Interviewer: The nanobody covers a surface of a Bacillota PTS EIIB type-2 domain-containing protein where the N-terminus, several loops and the end of the last helix meet.

The target sequence is: MKIACVCAMGLGSSLILRMTVETALKQLHMKDVEVEVVDTSTARGSQADIIVSSHSFCEQLSDMGVAMIEVVNYTDANYIKEQLQKILFAQ

The starting nanobody is: QVQLVESGGGLVQAGGSLRLSCAASGFTSNVWRMEWYRQAPGKEREGVASINSMGHGTRYADSVKGRFTISRDNAKNTVYLQMNSLKPEDTAVYYCNVRALGEGLRSEQYWGQGTQVTVSA

Predicted starting complex, target first:
Amino acid sequence: MKIACVCAMGLGSSLILRMTVETALKQLHMKDVEVEVVDTSTARGSQADIIVSSHSFCEQLSDMGVAMIEVVNYTDANYIKEQLQKILFAQ
Amino acid sequence: QVQLVESGGGLVQAGGSLRLSCAASGFTSNVWRMEWYRQAPGKEREGVASINSMGHGTRYADSVKGRFTISRDNAKNTVYLQMNSLKPEDTAVYYCNVRALGEGLRSEQYWGQGTQVTVSA
Repeated sequence: MKIACVCAMGLGSSLILRMTVETALKQLHMKDVEVEVVDTSTARGSQADIIVSSHSFCEQLSDMGVAMIEVVNYTDANYIKEQLQKILFAQ
Repeated sequence: QVQLVESGGGLVQAGGSLRLSCAASGFTSNVWRMEWYRQAPGKEREGVASINSMGHGTRYADSVKGRFTISRDNAKNTVYLQMNSLKPEDTAVYYCNVRALGEGLRSEQYWGQGTQVTVSA
């Protein structure tokens, strides 16, 4: 599984978002999940299974047809955990 | 136990069509990606088509775009590859691949046994 955190490159928020995603994965006890930080152009070539980003970037990438976790609070690991559970276990 | 059962391969004349199926069962999570790969004799295995859990995020190898269509039926947990306008260079063993959580919540890939497709001139 590959999760792409889509952010503007060089921003501290990109590191925070990655850390929050990794925290959520740890709390779920998931293993062998790749987490990367990329910009929108790189995200289109990344073959990500899930995109985690802001509303505007998720909207820009909506034509990819990839599952998306739209984030308002980049530190909210519980929100990301809940969204991952929906993607992985909810019908 | 996880099972992938491929079917629909065979011998067909160039310009003909085949529909491959892969029925997936025994997973403890949603399958977030289903793919078709192929391997011709003496060549590396290559990706052919991919479809995500949403059922509309599709990708195709350039060599099959416009000729092959991937689809899935989530009620049957089955992925299809409709192969049209077949060429001799499409001759290969076709493999189903799915991505899901395995034991210990590991992100894993699962492979089918493969189904032979042979396209004669």

What holds them together?

Designer: All structures and binding effects here are computed predictions, not experimental measurements. Numbering each chain sequentially, CDR1 meets target L88, F89 and D49, CDR2 lies by target G65, and CDR3 follows target H29 to D32. Each candidate changes the best nanobody so far, the reference, and is compared with it.

Interviewer: Take S29D/G104V/R106L. S29 rests on target F89, G104 grazes target H29 and K31, and R106 lies against target K31 and forms a salt bridge with D32. What happens?

Designer: Predicted binding is much weaker, with no reliable pose. Losing the salt bridge may contribute.

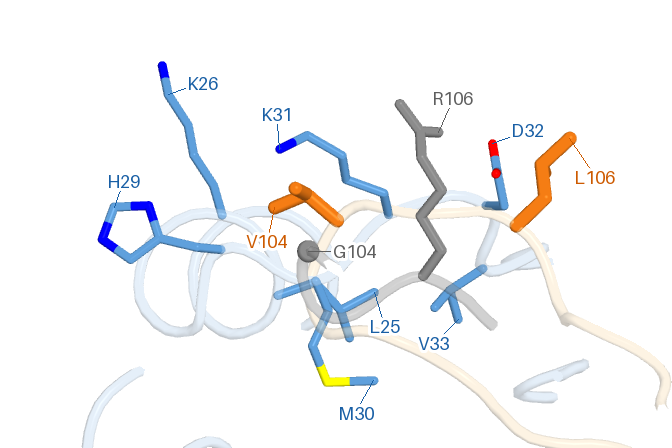
R106L and G104V overlaid on the reference pose near target K31 and D32, with old side chains gray, new ones orange and target residues blue. Each close-up shows one of several predicted models, with close polar atoms joined by dashes; the text goes by what most predictions agree on, which may be fewer bonds.

Interviewer: What about G104L/L105I? Next to the lightly engaged G104, L105 touches target H29 and M30 and shares a backbone hydrogen bond with K31.

Designer: Predicted affinity is far lower, and the placement is uncertain. This turn may need glycine's flexibility or tolerate branching near the backbone poorly.

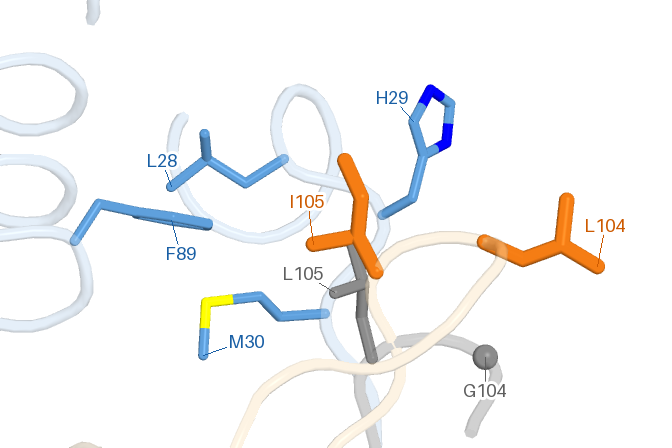
G104L and L105I near target H29 and M30.

Interviewer: And R106K/S107D? R106 pairs with target D32, while S107 touches that aspartate and hydrogen-bonds to the backbone of target M1 and K31.

Designer: It is predicted to bind much more weakly, without a dependable pose. Lysine keeps the positive charge, but the new aspartate could repel target D32.

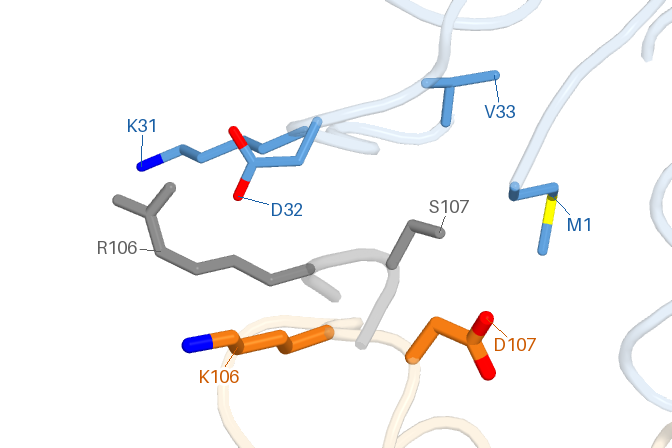
R106K and S107D near target M1, K31 and D32.

Interviewer: How does N30D/L101V/L105Y fare? N30 hydrogen-bonds to the backbone of target I87, L88 and A90. L101 contacts target M30 and F89, and L105 target H29 to K31.

Designer: Predicted binding is far weaker. No trustworthy pose emerges, but aspartate lacks asparagine's side-chain hydrogen-bond donor, and valine may fall short of the hydrophobic patch.

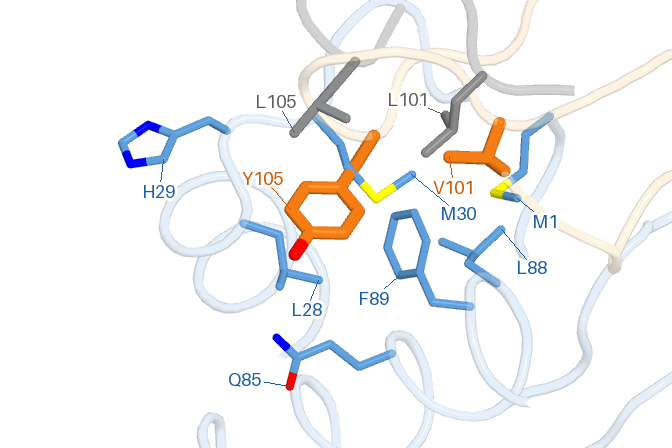
L101V and L105Y overlaid on the reference pose near target H29, M30 and F89.

Interviewer: What about S53I/M54T? S53 has no steady contact, and M54 only brushes target G65 and A67.

Designer: Predicted affinity is much higher, and this becomes the reference. I53 packs against target I87, while T54 hydrogen-bonds to the backbone of target G65 and sits against G65, V66 and A67. The pair probably helps by adding hydrophobic and polar contacts where there was little.

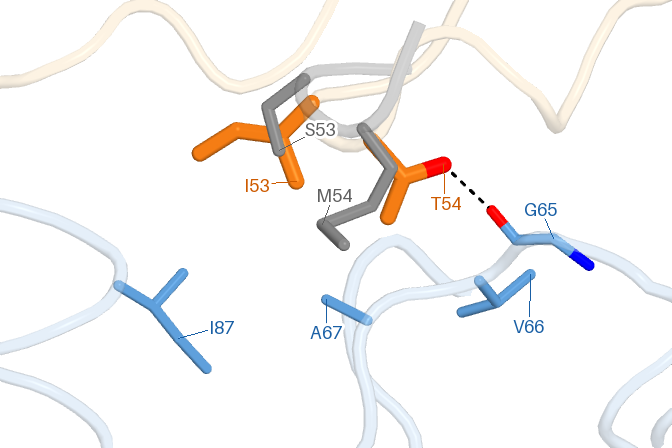
S53I and M54T near target G65, V66, A67 and I87.

Interviewer: And R106H/S107W, replacing the salt bridge to target D32 and the serine bonded to target M1 and K31?

Designer: Predicted binding is much weaker, with the pose unresolved. Histidine is mostly neutral, and tryptophan may be too bulky so near the target backbone.

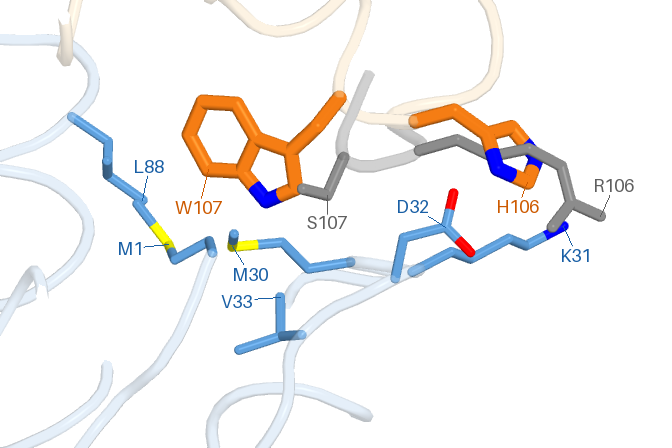
R106H and S107W near target M1, K31 and D32.

Interviewer: Consider T28W/N52H/T54S. T28 grazes target F89. N52 and T54 both hydrogen-bond to target G65, and T54 also touches V66 and A67.

Designer: This candidate is predicted to bind far more weakly and cannot be placed reliably. Histidine's different geometry and the loss of threonine's methyl group may disturb the fit around target G65.

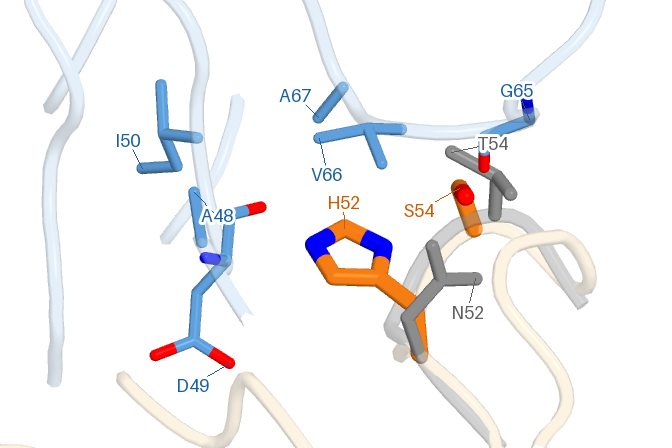
N52H and T54S overlaid on the reference pose near target G65, V66 and A67.

Interviewer: What of T28N/S107R? T28 borders target F89, and S107 meets target M1, K31 and D32.

Designer: Predicted affinity is far lower, with no credible pose. Arginine could in principle pair with target D32, but may not fit where serine does.

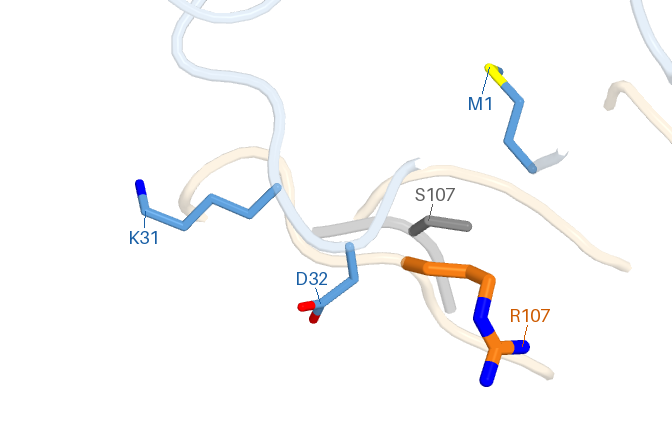
S107R overlaid on the reference pose near target M1, K31 and D32.

Interviewer: And I53P/G104R/L105R? I53 touches target I87, while G104 and L105 lie along target H29 to K31.

Designer: Predicted binding is much weaker. R104 stays peripheral, and R105 gains a bond to the backbone of target L28. But P53 loses target I87, T54 loses target V66 and A67, and N52 switches its bond from target G65 to M64. The disruption of CDR2 probably outweighs the gains.

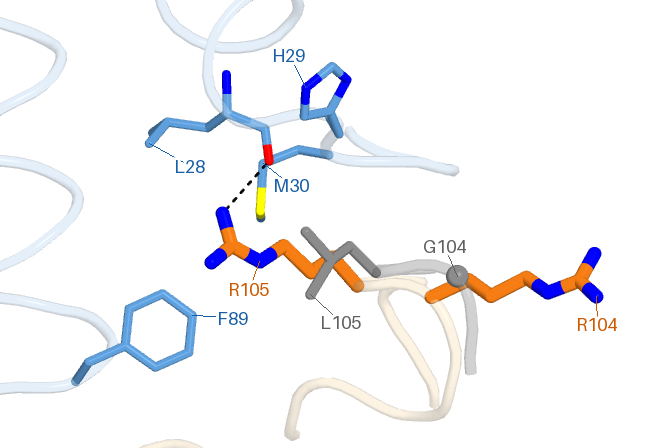
G104R and L105R near target L28, H29, M30 and F89.

Interviewer: How about N30R/V31S/L105G? N30 bonds to target I87, L88 and A90, V31 has no steady partner, and L105 rests on target H29 and M30.

Designer: Predicted affinity is higher, so these changes join S53I/M54T in the reference. R30 keeps the backbone bond to target L88 and lies against L88 and A90, while S31 remains unengaged. G105 keeps only its backbone bond to target K31, and S107 now bonds to target K31 and D32. Glycine may let CDR3 settle better, but several contacts disappear elsewhere and no change is isolated.

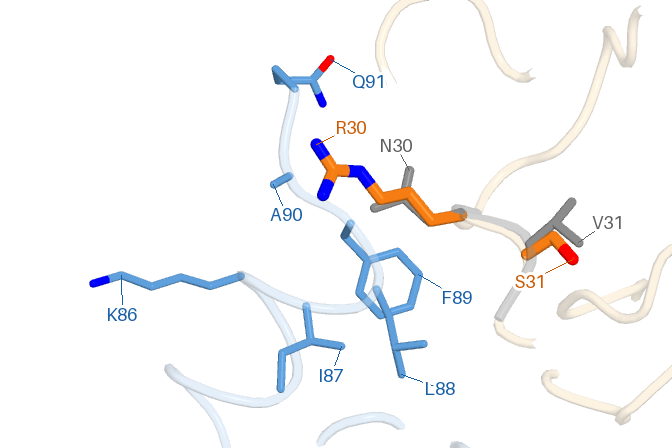
N30R and V31S near target I87, L88 and A90.

Interviewer: What does T28A/L101I do? T28 skims target F89, and L101 contacts target M30 and F89.

Designer: Predicted affinity is essentially unchanged, and the reference stays. Both positions keep their contacts, suggesting that isoleucine serves this hydrophobic patch about as well as leucine.

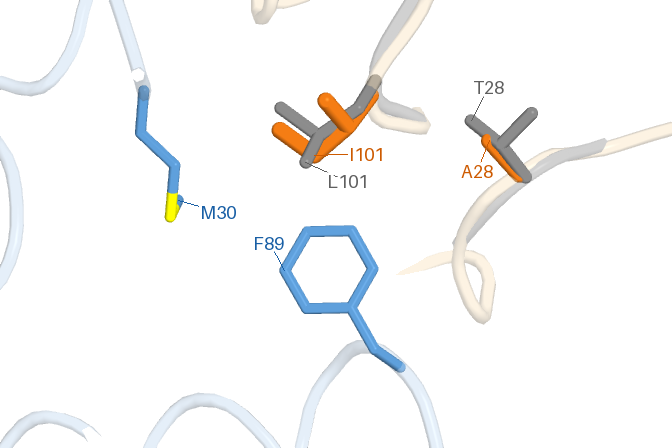
T28A and L101I near target M30 and F89.

Interviewer: And S29Y/G105F/S107A? S29 touches target F89, G105 bonds to target K31, and S107 to target K31 and D32.

Designer: It is predicted to bind much more weakly. Y29 still touches target F89 and F105 reaches target H29, but A107 loses the bond to target D32. The missing hydroxyl may matter more than added aromatic surface.

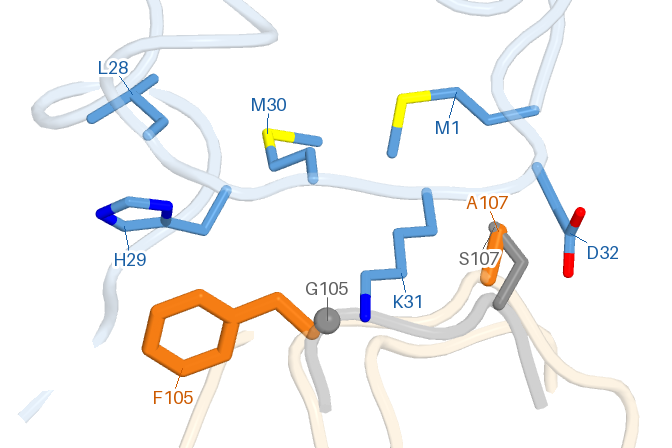
G105F and S107A near target H29, K31 and D32.

Interviewer: What about S29Y/S107N, changing the serine on target F89 and the one bonded to target K31 and D32?

Designer: Predicted binding is far weaker. Y29 adds target L88, but L101 loses target F89, and N107 bonds to target D32 without holding K31. Tyrosine may be displacing the binder's own leucine.

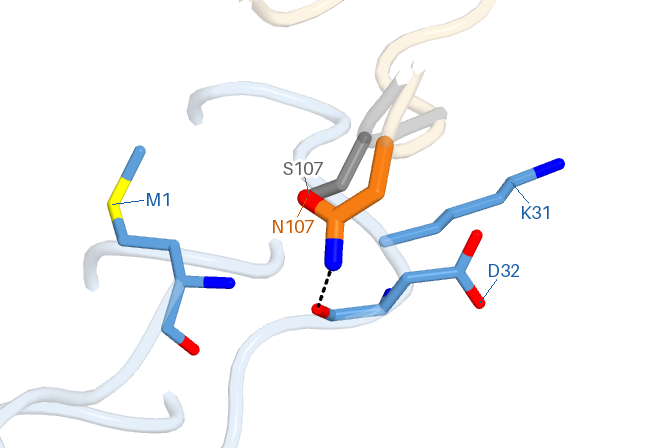
S107N near target M1, K31 and D32.

Interviewer: And S29Y/R30N/S107A? It changes those same serines, plus R30, which lies on target L88 and A90.

Designer: Again, predicted affinity is much lower. Y29 covers target L88 and F89, while L101 loses target F89, N30 loses target A90, and A107 loses target K31. These losses plausibly add up.

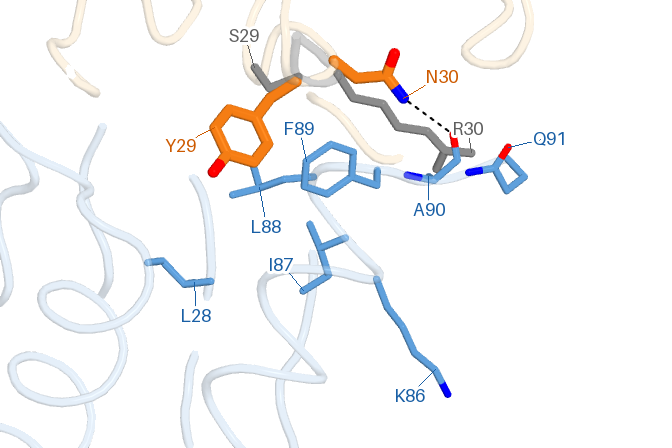
S29Y and R30N near target L88, F89 and A90.

Interviewer: Consider T54H/G105W. T54 bonds to target G65 and touches A67, and G105 bonds to target K31.

Designer: Predicted binding is much weaker. H54 keeps target A67 but loses the G65 bond, while W105 reaches target F89. That extra contact apparently cannot offset the lost bond or a less flexible loop.

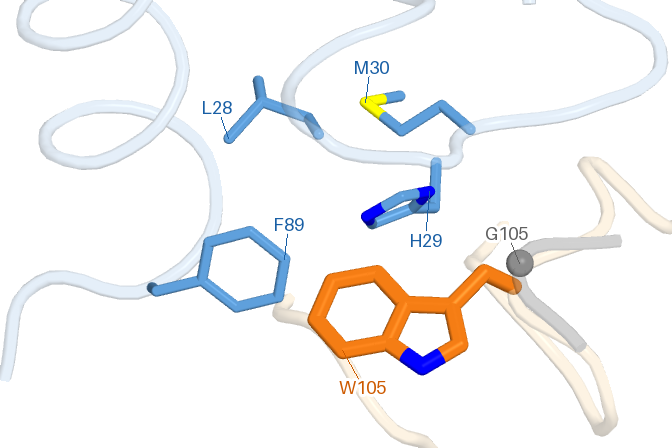
G105W near target H29, M30 and F89.

Interviewer: How does I53V/G105S/S107N fare? I53 contacts target I87, while G105 and S107 hold target K31 and D32.

Designer: Its predicted affinity is far lower. V53 retains target I87 and S105 touches target H29, but neither S105 nor N107 bonds to target K31. That probably loosens CDR3.

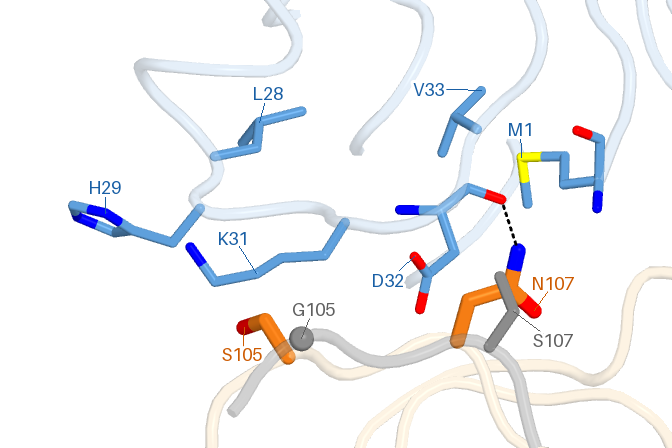
G105S and S107N near target H29, K31 and D32.

Interviewer: And S29W/R106E, where S29 touches target F89 and R106 pairs with target D32?

Designer: The candidate is predicted to bind far more weakly. E106 pairs with target K31 instead, and S107 loses its bond to that lysine. W29 covers target L88 and F89, while L101 loses F89. The charge reversal, crowding at the helix end, or both could be responsible.

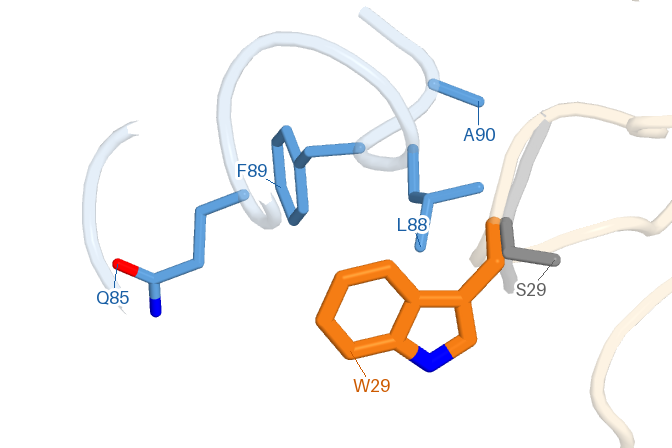
S29W near target L88 and F89.

Interviewer: What about R30F/R106G/S107Y? R30 rests on target L88 and A90, and R106 and S107 engage target K31 and D32.

Designer: Predicted binding is much weaker. F30 adds contact with target F89, but G106 and Y107 scarcely reach the target. Losing the salt bridge and neighboring hydrogen bonds is the likely cost.

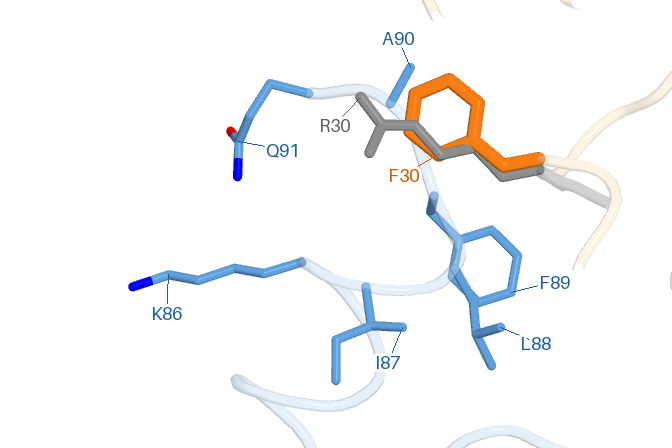
R30F near target L88, F89 and A90.

Interviewer: And S29D/R30N, with S29 on target F89 and R30 on target L88 and A90?

Designer: Predicted affinity is lower. D29 keeps target F89, while N30 keeps target L88 and trades packing against A90 for a hydrogen bond to its backbone. The contacts do not clearly explain the decline.

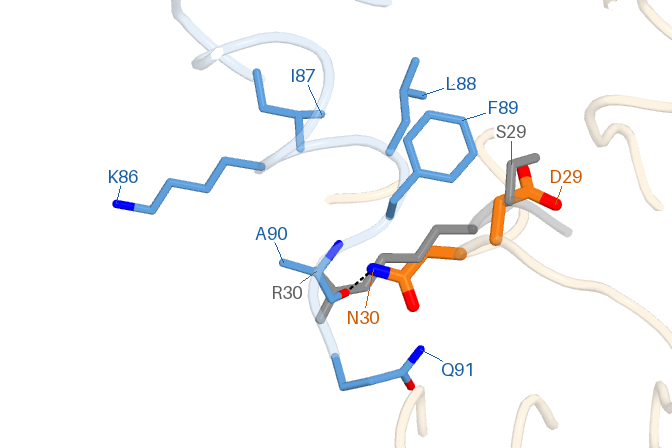
S29D and R30N near target L88, F89 and A90.

Interviewer: Which design comes out best?

Designer: The one carrying N30R/V31S/S53I/M54T/L105G, which is predicted to bind much more tightly than the start, with a confidently modelled interface.

Its sequence is: QVQLVESGGGLVQAGGSLRLSCAASGFTSRSWRMEWYRQAPGKEREGVASINITGHGTRYADSVKGRFTISRDNAKNTVYLQMNSLKPEDTAVYYCNVRALGEGGRSEQYWGQGTQVTVSA

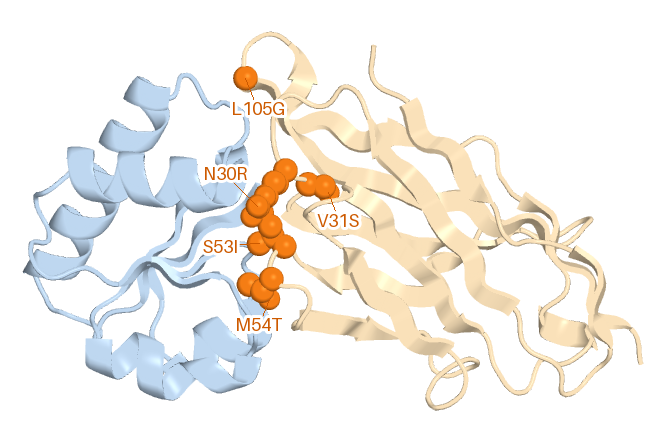
The final complex, with the target pale blue, the binder pale orange and side chains that differ from the start as orange spheres.

Interviewer: What does this target want from a binder?

Designer: In CDR2, the predictions favor a hydrophobic I53 against target I87 and a compact, hydrogen-bonding T54 that joins N52 at the backbone of target G65. In CDR3, they favor leucine or isoleucine at 101 for target M30 and F89, then a flexible G105, a positive R106 and a small, polar S107 along target K31 and D32. In CDR1, they favor a small S29 and a long R30 at the helix end, with W32 against target M1 and R33 paired with target D49, although those last two are never varied.

They disfavor aromatics at 29 or 105, proline at 53, and replacing G104, R106 or S107. Because the changes come in groups, these preferences are inferences, but together they favor preserving hydrogen bonds to the target's backbone over adding bulk.